# Weighing side-chain swaps in a minibinder for a Panacea domain protein

The starting design is a 70-residue minibinder set against an antitoxin SocA-like Panacea domain-containing protein from Bacillota. All structures and outcomes here are computed predictions, and none comes from an assay.

Target sequence: MGYNISVRGGVIMSNMMNFAEHIIAVANNNDKFITNLQLQKVMYFSMKTVNADKKFLQNLYDEPFKVWRYGPVVKSVYDKYKIFVSSPIIAQAEIVEDYNIFNDEILKFLDENPFDLVNRSHKEKKWKDNKYKIVFSTSDIEYSLEDVRINNV

Starting design: MPLVTLKELKESVKFIQENPELFSDDAVETAKELAEILKKTEDIEKISKVYDPDILFVKELYQEAIKKLQ

This is the structural model for those sequences.
């Protein structure tokens, strides 16, 4: 399986961006609000905890989480939805059939306090080892898929 | 045009600083850093260009706290 290319408004979207839109669609379909901060944490923890094949996850993970002050963030997703600031994201979004395996995890983490999720990510070795490299709340330090999947909290 | 107005930023920062028990240490430290910047300048466009992730974070913290109090 190669990569999943989706074009919207003439822009090629990463699989991780399509996954973000799937999460928004799941929230919409369940009458739940989701903010940009929640979206980042739900993406991260859903990918961390899902029971899925390594190769499926490798194909999905085409744009990395980066070490930011407020936990793991996919920059393109952050930039797309930051216009909503702290308000619920109001956007049409499409379900991606292959990502329905995440739906239980998505709904679970969507119900959790997003700031507790931030704190949970801060306890991980990857974040702790690299937090001092953060400049103006961001960094280019990437989480590998192994970093995302490791249970070392 | 900044995503968060100067008034909104000041409100968010003030609330967090006045109610530190409601927030994590990291949130309180972020608000303190933004408060120090606000003492030096009120040019929200310049502040936003550098500190946008911090501003968005404290704004969301403020809104979440206000929702819980309702």
């Amino acid at each position: 399986m190669g990569y999943n290319i989706s074009v919207r408004g003439g822009v090629i979207m990463s699989n991780m961006m399509n996954f973000a839109e799937h999460i928004i669609a799941v929230a919409n379909n369940n009458d739940k609000f989701i903010t940009n901060l929640q979206l980042q944490k739900v993406m991260y923890f859903s990918m961390k905890t899902v029971n899925a094949d390594k190769k499926f996850l490798q194909n999905l993970y085409d744009e990395p989480f980066k070490v930011w002050r407020y936990g793991p963030v996919v920059k393109s997703v952050y930039d797309k939805y930051k216009i909503f600031v702290s308000s619920p994201i109001i956007a049409q979004a499409e379900i991606v059939e292959d990502y329905n395996i995440f739906n239980d995890e998505i709904l679970k983490f969507l119900d959790e306090n997003p700031f507790d999720l931030v704190n949970r990510s801060h306890k991980e070795k990857k974040w702790k080892d690299n937090k001092y490299k953060i400049v103006f709340s961001t960094s280019d330090i990437e989480y590998s898929l192994e970093d995302v999947r490791i249970n070392n909290v | 045009m900044p995503l968060v107005t100067l008034k909104e930023l000041k409100e968010s920062v003030k609330f967090i600083q006045e109610n530190p028990e409601l927030f994590s240490d990291d949130a309180v430290e972020t608000a303190k850093e933004l408060a120090e910047i606000l003492k030096k300048t009120e040019d929200i466009e310049k502040i936003s260009k550098v500190y946008d992730p911090d501003i968005l974070f404290v704004k969301e913290l403020y809104q979440e706290a206000i929702k819980k109090l309702q």

The binder's third helix supplies most of the interface, reaching from the target's Phe136 past Tyr70 to Phe115. Its second helix meets the target's Arg69 and Tyr70, while an N-terminal loop rests beside target Lys82, Ile83 and Val85. Each candidate makes one swap in the running best, initially this design.

## 1. L3F

The binder's loop residue Leu3 rests against target Lys82 and Ile83. With phenylalanine there, the candidate is predicted to underperform the running best. No reliable pose emerges, but the ring may be too bulky for this spot.

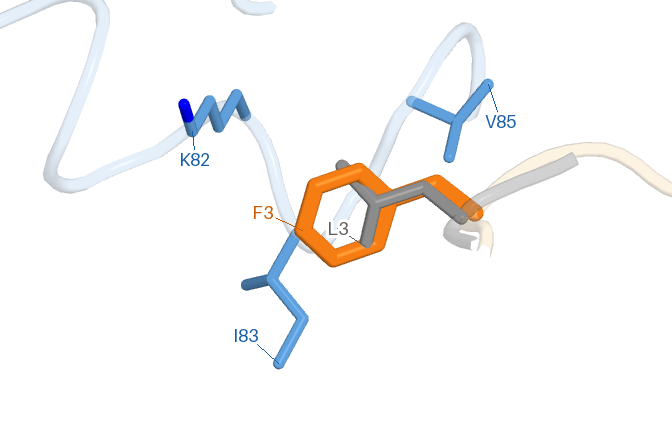
L3F beside target Lys82, Ile83 and Val85, with the old side chain gray, the new one orange and target residues blue. In every panel, a dashed line is a polar contact in that particular model; the discussion ignores those that don't recur across predictions.

## 2. E33Q

Glu33, on the binder's second helix, forms a salt bridge with target Arg69. What is modeled is a swap to glutamine, and it appears to impair binding. The pose is uncertain. Glutamine is similar in size but neutral, which suggests that the charge matters.

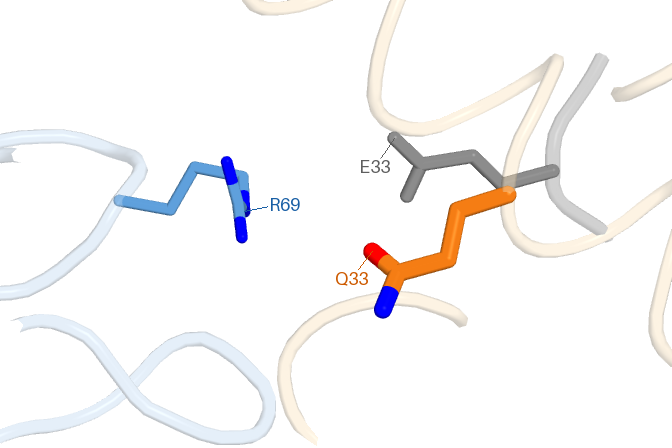
E33Q beside target Arg69.

## 3. E60D

Glu60, on the binder's third helix, hydrogen-bonds to target Thr35 and lies against Leu37, Ser86 and Phe115. It is shortened to aspartate, and what follows for predicted binding is impairment. The binder cannot be placed confidently. A charge held nearer the backbone may suit this partly nonpolar patch poorly.

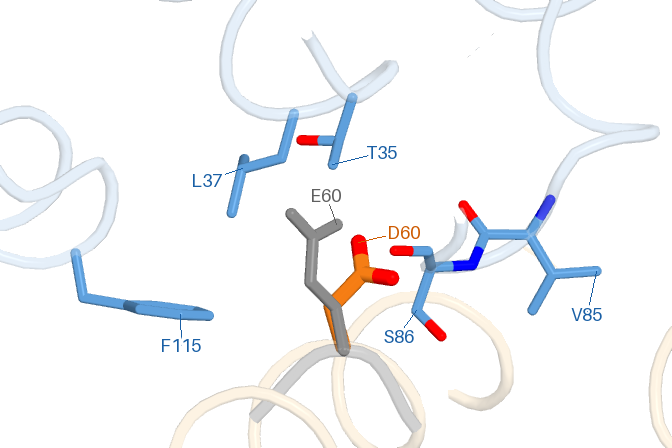
E60D among target Thr35, Leu37, Ser86 and Phe115.

## 4. D54K

The binder's Asp54, also on the third helix, pairs with target Arg69 and hydrogen-bonds to Tyr70 and Ser137. The lysine candidate is predicted to fall far below the running best. It has no dependable pose, plausibly because a positive charge now faces the arginine.

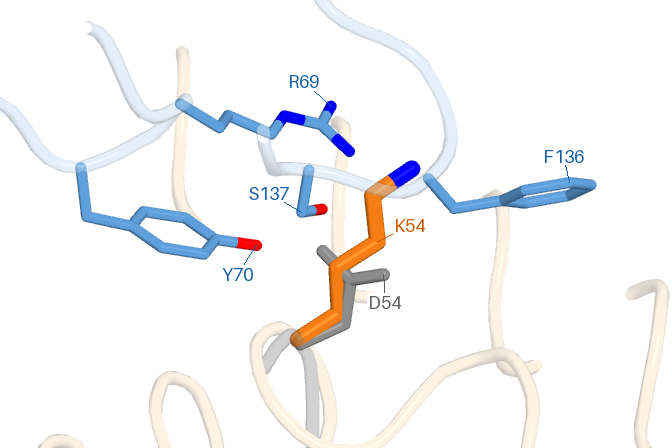
D54K laid onto the earlier design's pose, with target Arg69, Tyr70, Phe136 and Ser137.

## 5. E60V

Valine replaces binder Glu60, the hydrogen-bond partner of target Thr35. As modeled, this appears to impair binding. The new contacts cannot be trusted, though valine branches close to the backbone and may sit awkwardly in the helix.

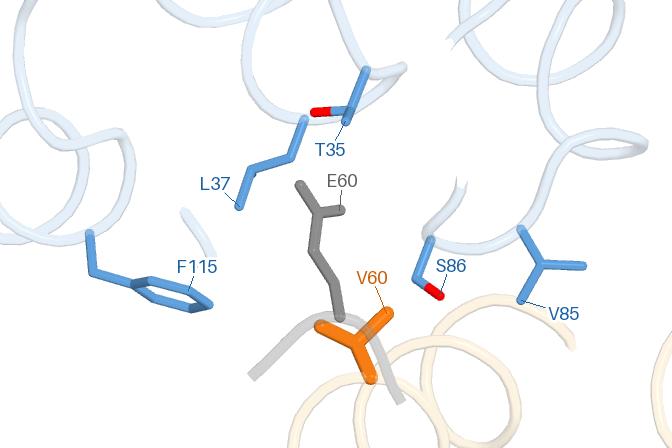
E60V among target Thr35, Leu37, Ser86 and Phe115.

## 6. E64Y

Glu64, late in the binder's third helix, leans on target Phe115. It becomes tyrosine, and what follows for predicted binding is a large enhancement, making this the running best. Tyr64 lies against target Asn113, Pro114 and Phe115. An uncharged but still polar side chain probably suits that surface better than a carboxylate.

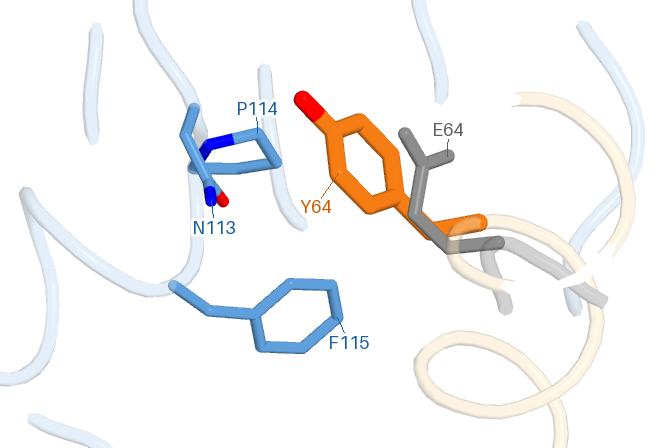
E64Y beside target Asn113, Pro114 and Phe115.

## 7. L56F

Midway along the third helix, binder Leu56 touches target Tyr78 and Val85. With phenylalanine, the candidate is predicted to underperform the running best. The ring keeps both neighbors and adds target Lys82, but contacts shift elsewhere: binder Gln63 gains a hydrogen bond to target Ser86, while binder Thr30 loses one to target Tyr70. The extra bulk may nudge the binder out of position.

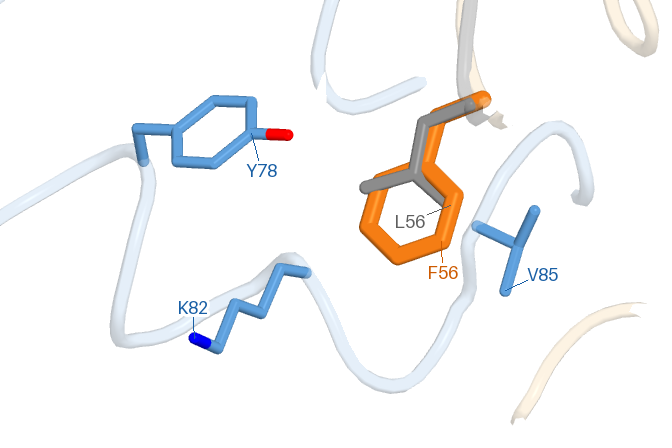
L56F among target Tyr78, Lys82 and Val85.

## 8. E60F

Binder Glu60 sits among target Thr35, Leu37, Ser86 and Phe115. Phenylalanine is modeled in its place and appears to impair binding severely. No convincing pose results, perhaps because the site cannot accommodate a rigid ring.

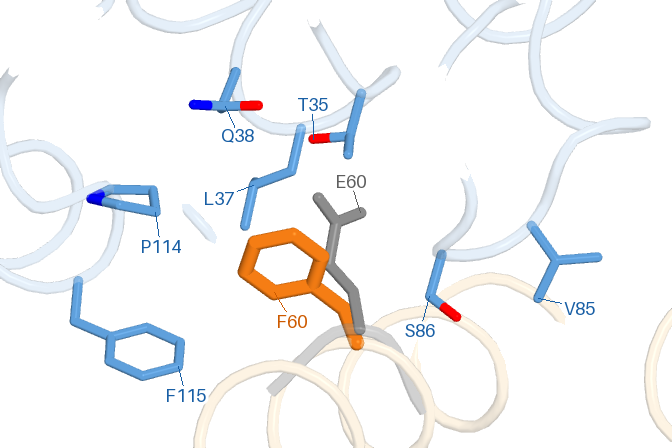
E60F with target Thr35, Leu37, Gln38, Ser86 and Phe115.

## 9. E60V

Valine again displaces binder Glu60 from the patch around target Thr35, now with Tyr64 in the binder. The predicted consequence for binding is a large impairment. Val60 keeps only target Ser86 as a partner. Its branched shape probably fits poorly while offering nothing to replace the lost contacts.

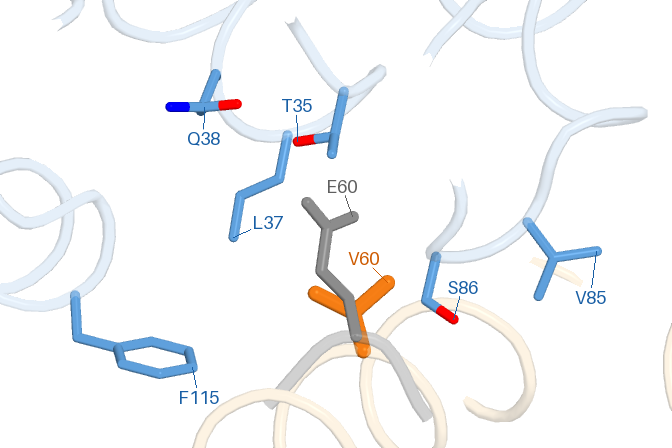
E60V with target Thr35, Leu37, Gln38, Ser86 and Phe115.

## 10. Y64F

Binder Tyr64 covers target Asn113, Pro114 and Phe115, and phenylalanine removes just its hydroxyl. This candidate is predicted to trail the running best. The ring touches the same residues, so the contacts do not explain the drop, though the swap points to a role for the hydroxyl.

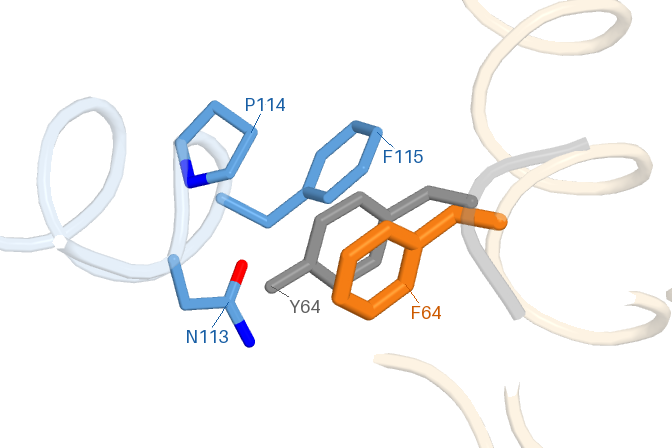
Y64F beside target Asn113, Pro114 and Phe115.

## 11. D52E

Asp52, early in the binder's third helix, makes a salt bridge with target Lys82. What is modeled here is glutamate, and it appears to enhance binding, so the swap joins the running best. Glu52 keeps the bridge and also lies against the lysine, although binder Pro53 loses touch with target Ser137. The longer reach may let the charges pair more comfortably.

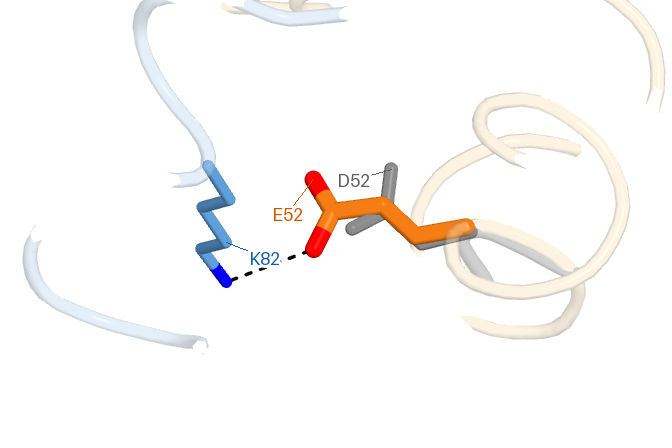
D52E beside target Lys82.

## 12. P53V

The binder's neighboring Pro53, which rests on target Trp68, is changed to valine. What follows for predicted binding is no net effect, and proline stays. Val53 touches target Trp68, Tyr70, Tyr78 and Ser137, a reminder that added contacts need not improve a design.

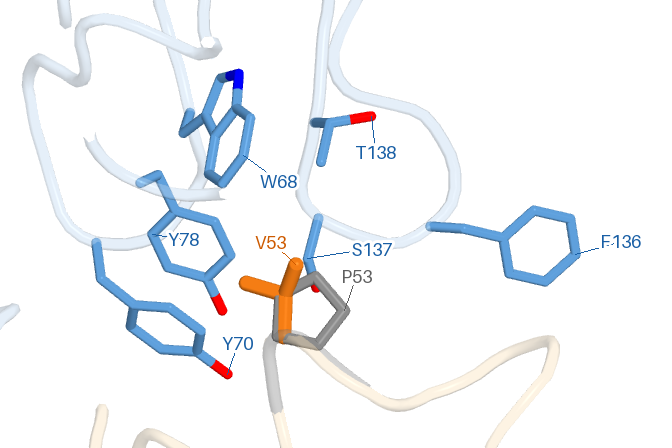
P53V among target Trp68, Tyr70, Tyr78 and Ser137.

## 13. Y64S

Serine replaces binder Tyr64, removing the ring that meets target Asn113, Pro114 and Phe115. The candidate is predicted to roughly match the running best, which keeps tyrosine. Ser64 touches only Phe115, and binder Phe57 picks up target Leu37. Since serine holds up where phenylalanine does not, a neutral hydroxyl may matter more than a broad ring.

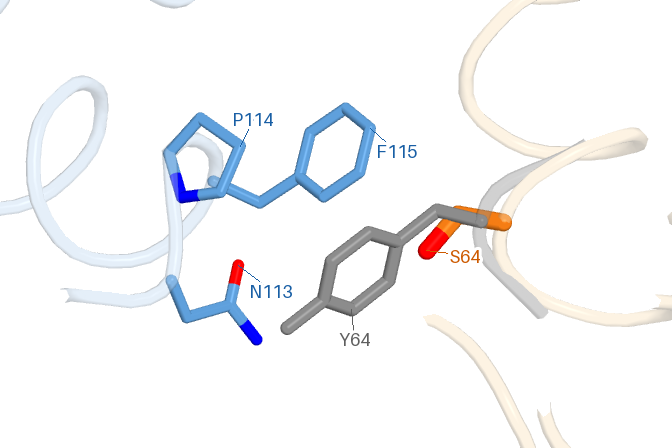
Y64S beside target Asn113, Pro114 and Phe115.

## 14. L61A

Leu61, on the binder's third helix, presses against target Phe115. Alanine is modeled there and appears to enhance binding, giving a new running best. Ala61 still reaches Phe115. Binder Pro53 trades target Trp68 for Ser137, and binder Leu56 leaves target Val85. The smaller, helix-favoring residue may let the helix settle more easily.

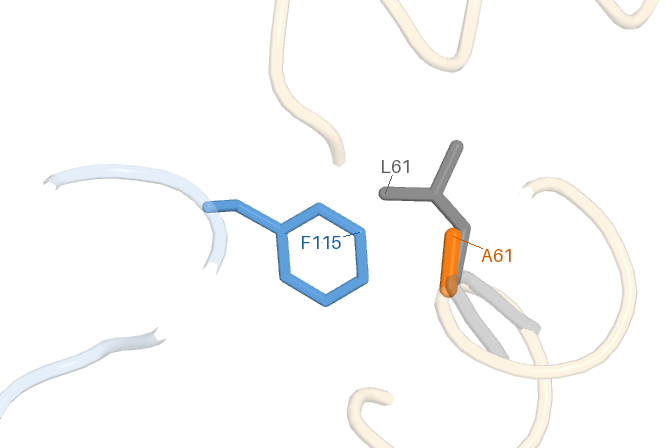
L61A beside target Phe115.

## 15. E60A

Binder Glu60, still hydrogen-bonded to target Thr35, is trimmed to alanine. Predicted binding shows little net change, and glutamate stays. Ala60 only grazes target Leu37, Ser86 and Phe115, while binder Leu56 regains target Val85. The hydrogen bond seems dispensable in this background, so the earlier swaps here may have suffered mainly from what they introduced.

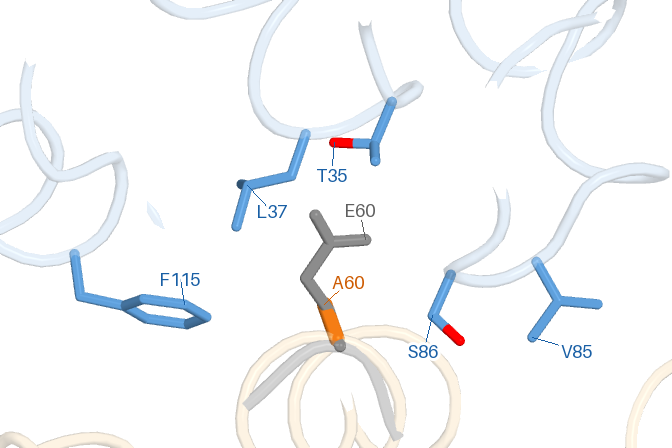
E60A among target Thr35, Leu37, Ser86 and Phe115.

## 16. Q63T

Gln63, on the binder's third helix, lies against target Ser86. With threonine, the candidate is predicted to stand about level with the running best and is not carried forward. Thr63 adds a hydrogen bond to Ser86, and binder Leu56 again meets target Val85. Threonine's weaker preference for helices may offset these gains.

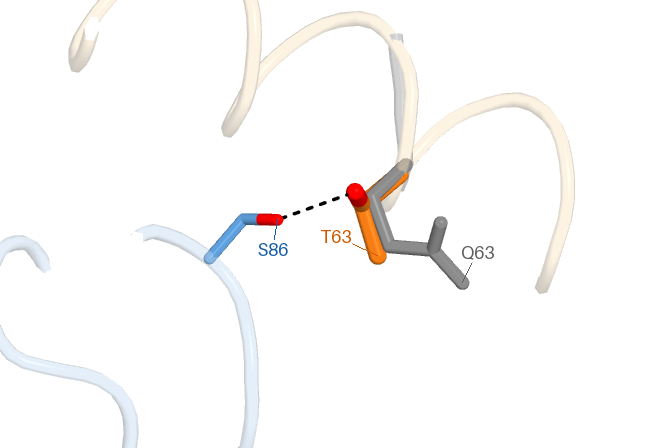
Q63T beside target Ser86.

## 17. E29W

Glu29, on the binder's second helix, only brushes target Arg69. Tryptophan is modeled in its place and appears to leave binding essentially unaffected, so glutamate remains. Trp29 hardly reaches the arginine either, though binder Leu56 recovers target Val85. The position is probably too peripheral to matter much.

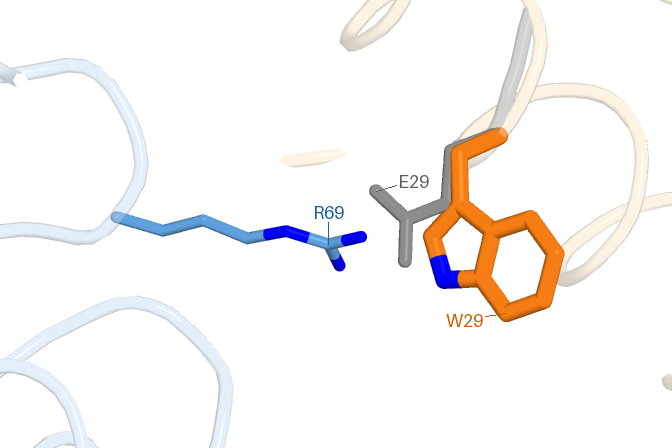
E29W beside target Arg69.

## The best design and what the target favors

The best design overall is candidate 14, which carries E64Y, D52E and L61A and is predicted to bind far better than the start.

Final design: MPLVTLKELKESVKFIQENPELFSDDAVETAKELAEILKKTEDIEKISKVYEPDILFVKEAYQYAIKKLQ

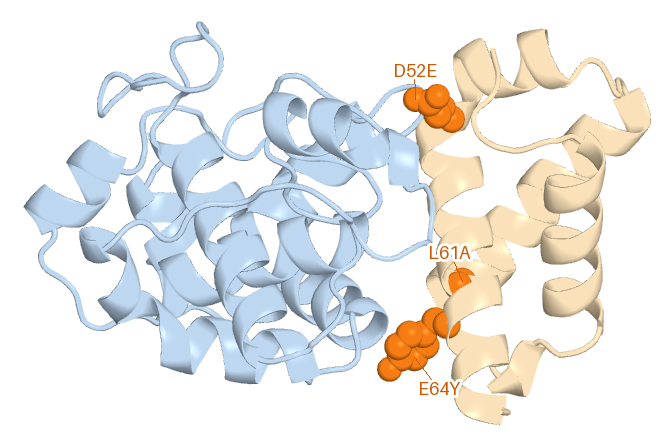
The final complex, with the target pale blue, the binder pale orange and side chains that differ from the start as orange spheres.

The predictions favor acidic binder residues opposite the target's positive charges: Glu33 and Asp54 at Arg69, and glutamate over aspartate at position 52, facing Lys82. Around target Phe115, they favor a small alanine at binder position 61 and a neutral, hydroxyl-bearing tyrosine or serine at 64. Binder Phe57 also meets that ring, and binder Val50 and Tyr51 cover target Phe136, but no swap tests them.

At binder position 60, the predictions favor glutamate, tolerate alanine in the final background, and argue against aspartate, valine and phenylalanine. They also argue against enlarging the binder's Leu3 or Leu56 to phenylalanine, neutralizing Glu33, stripping just the hydroxyl from Tyr64 and, especially, reversing the charge of Asp54.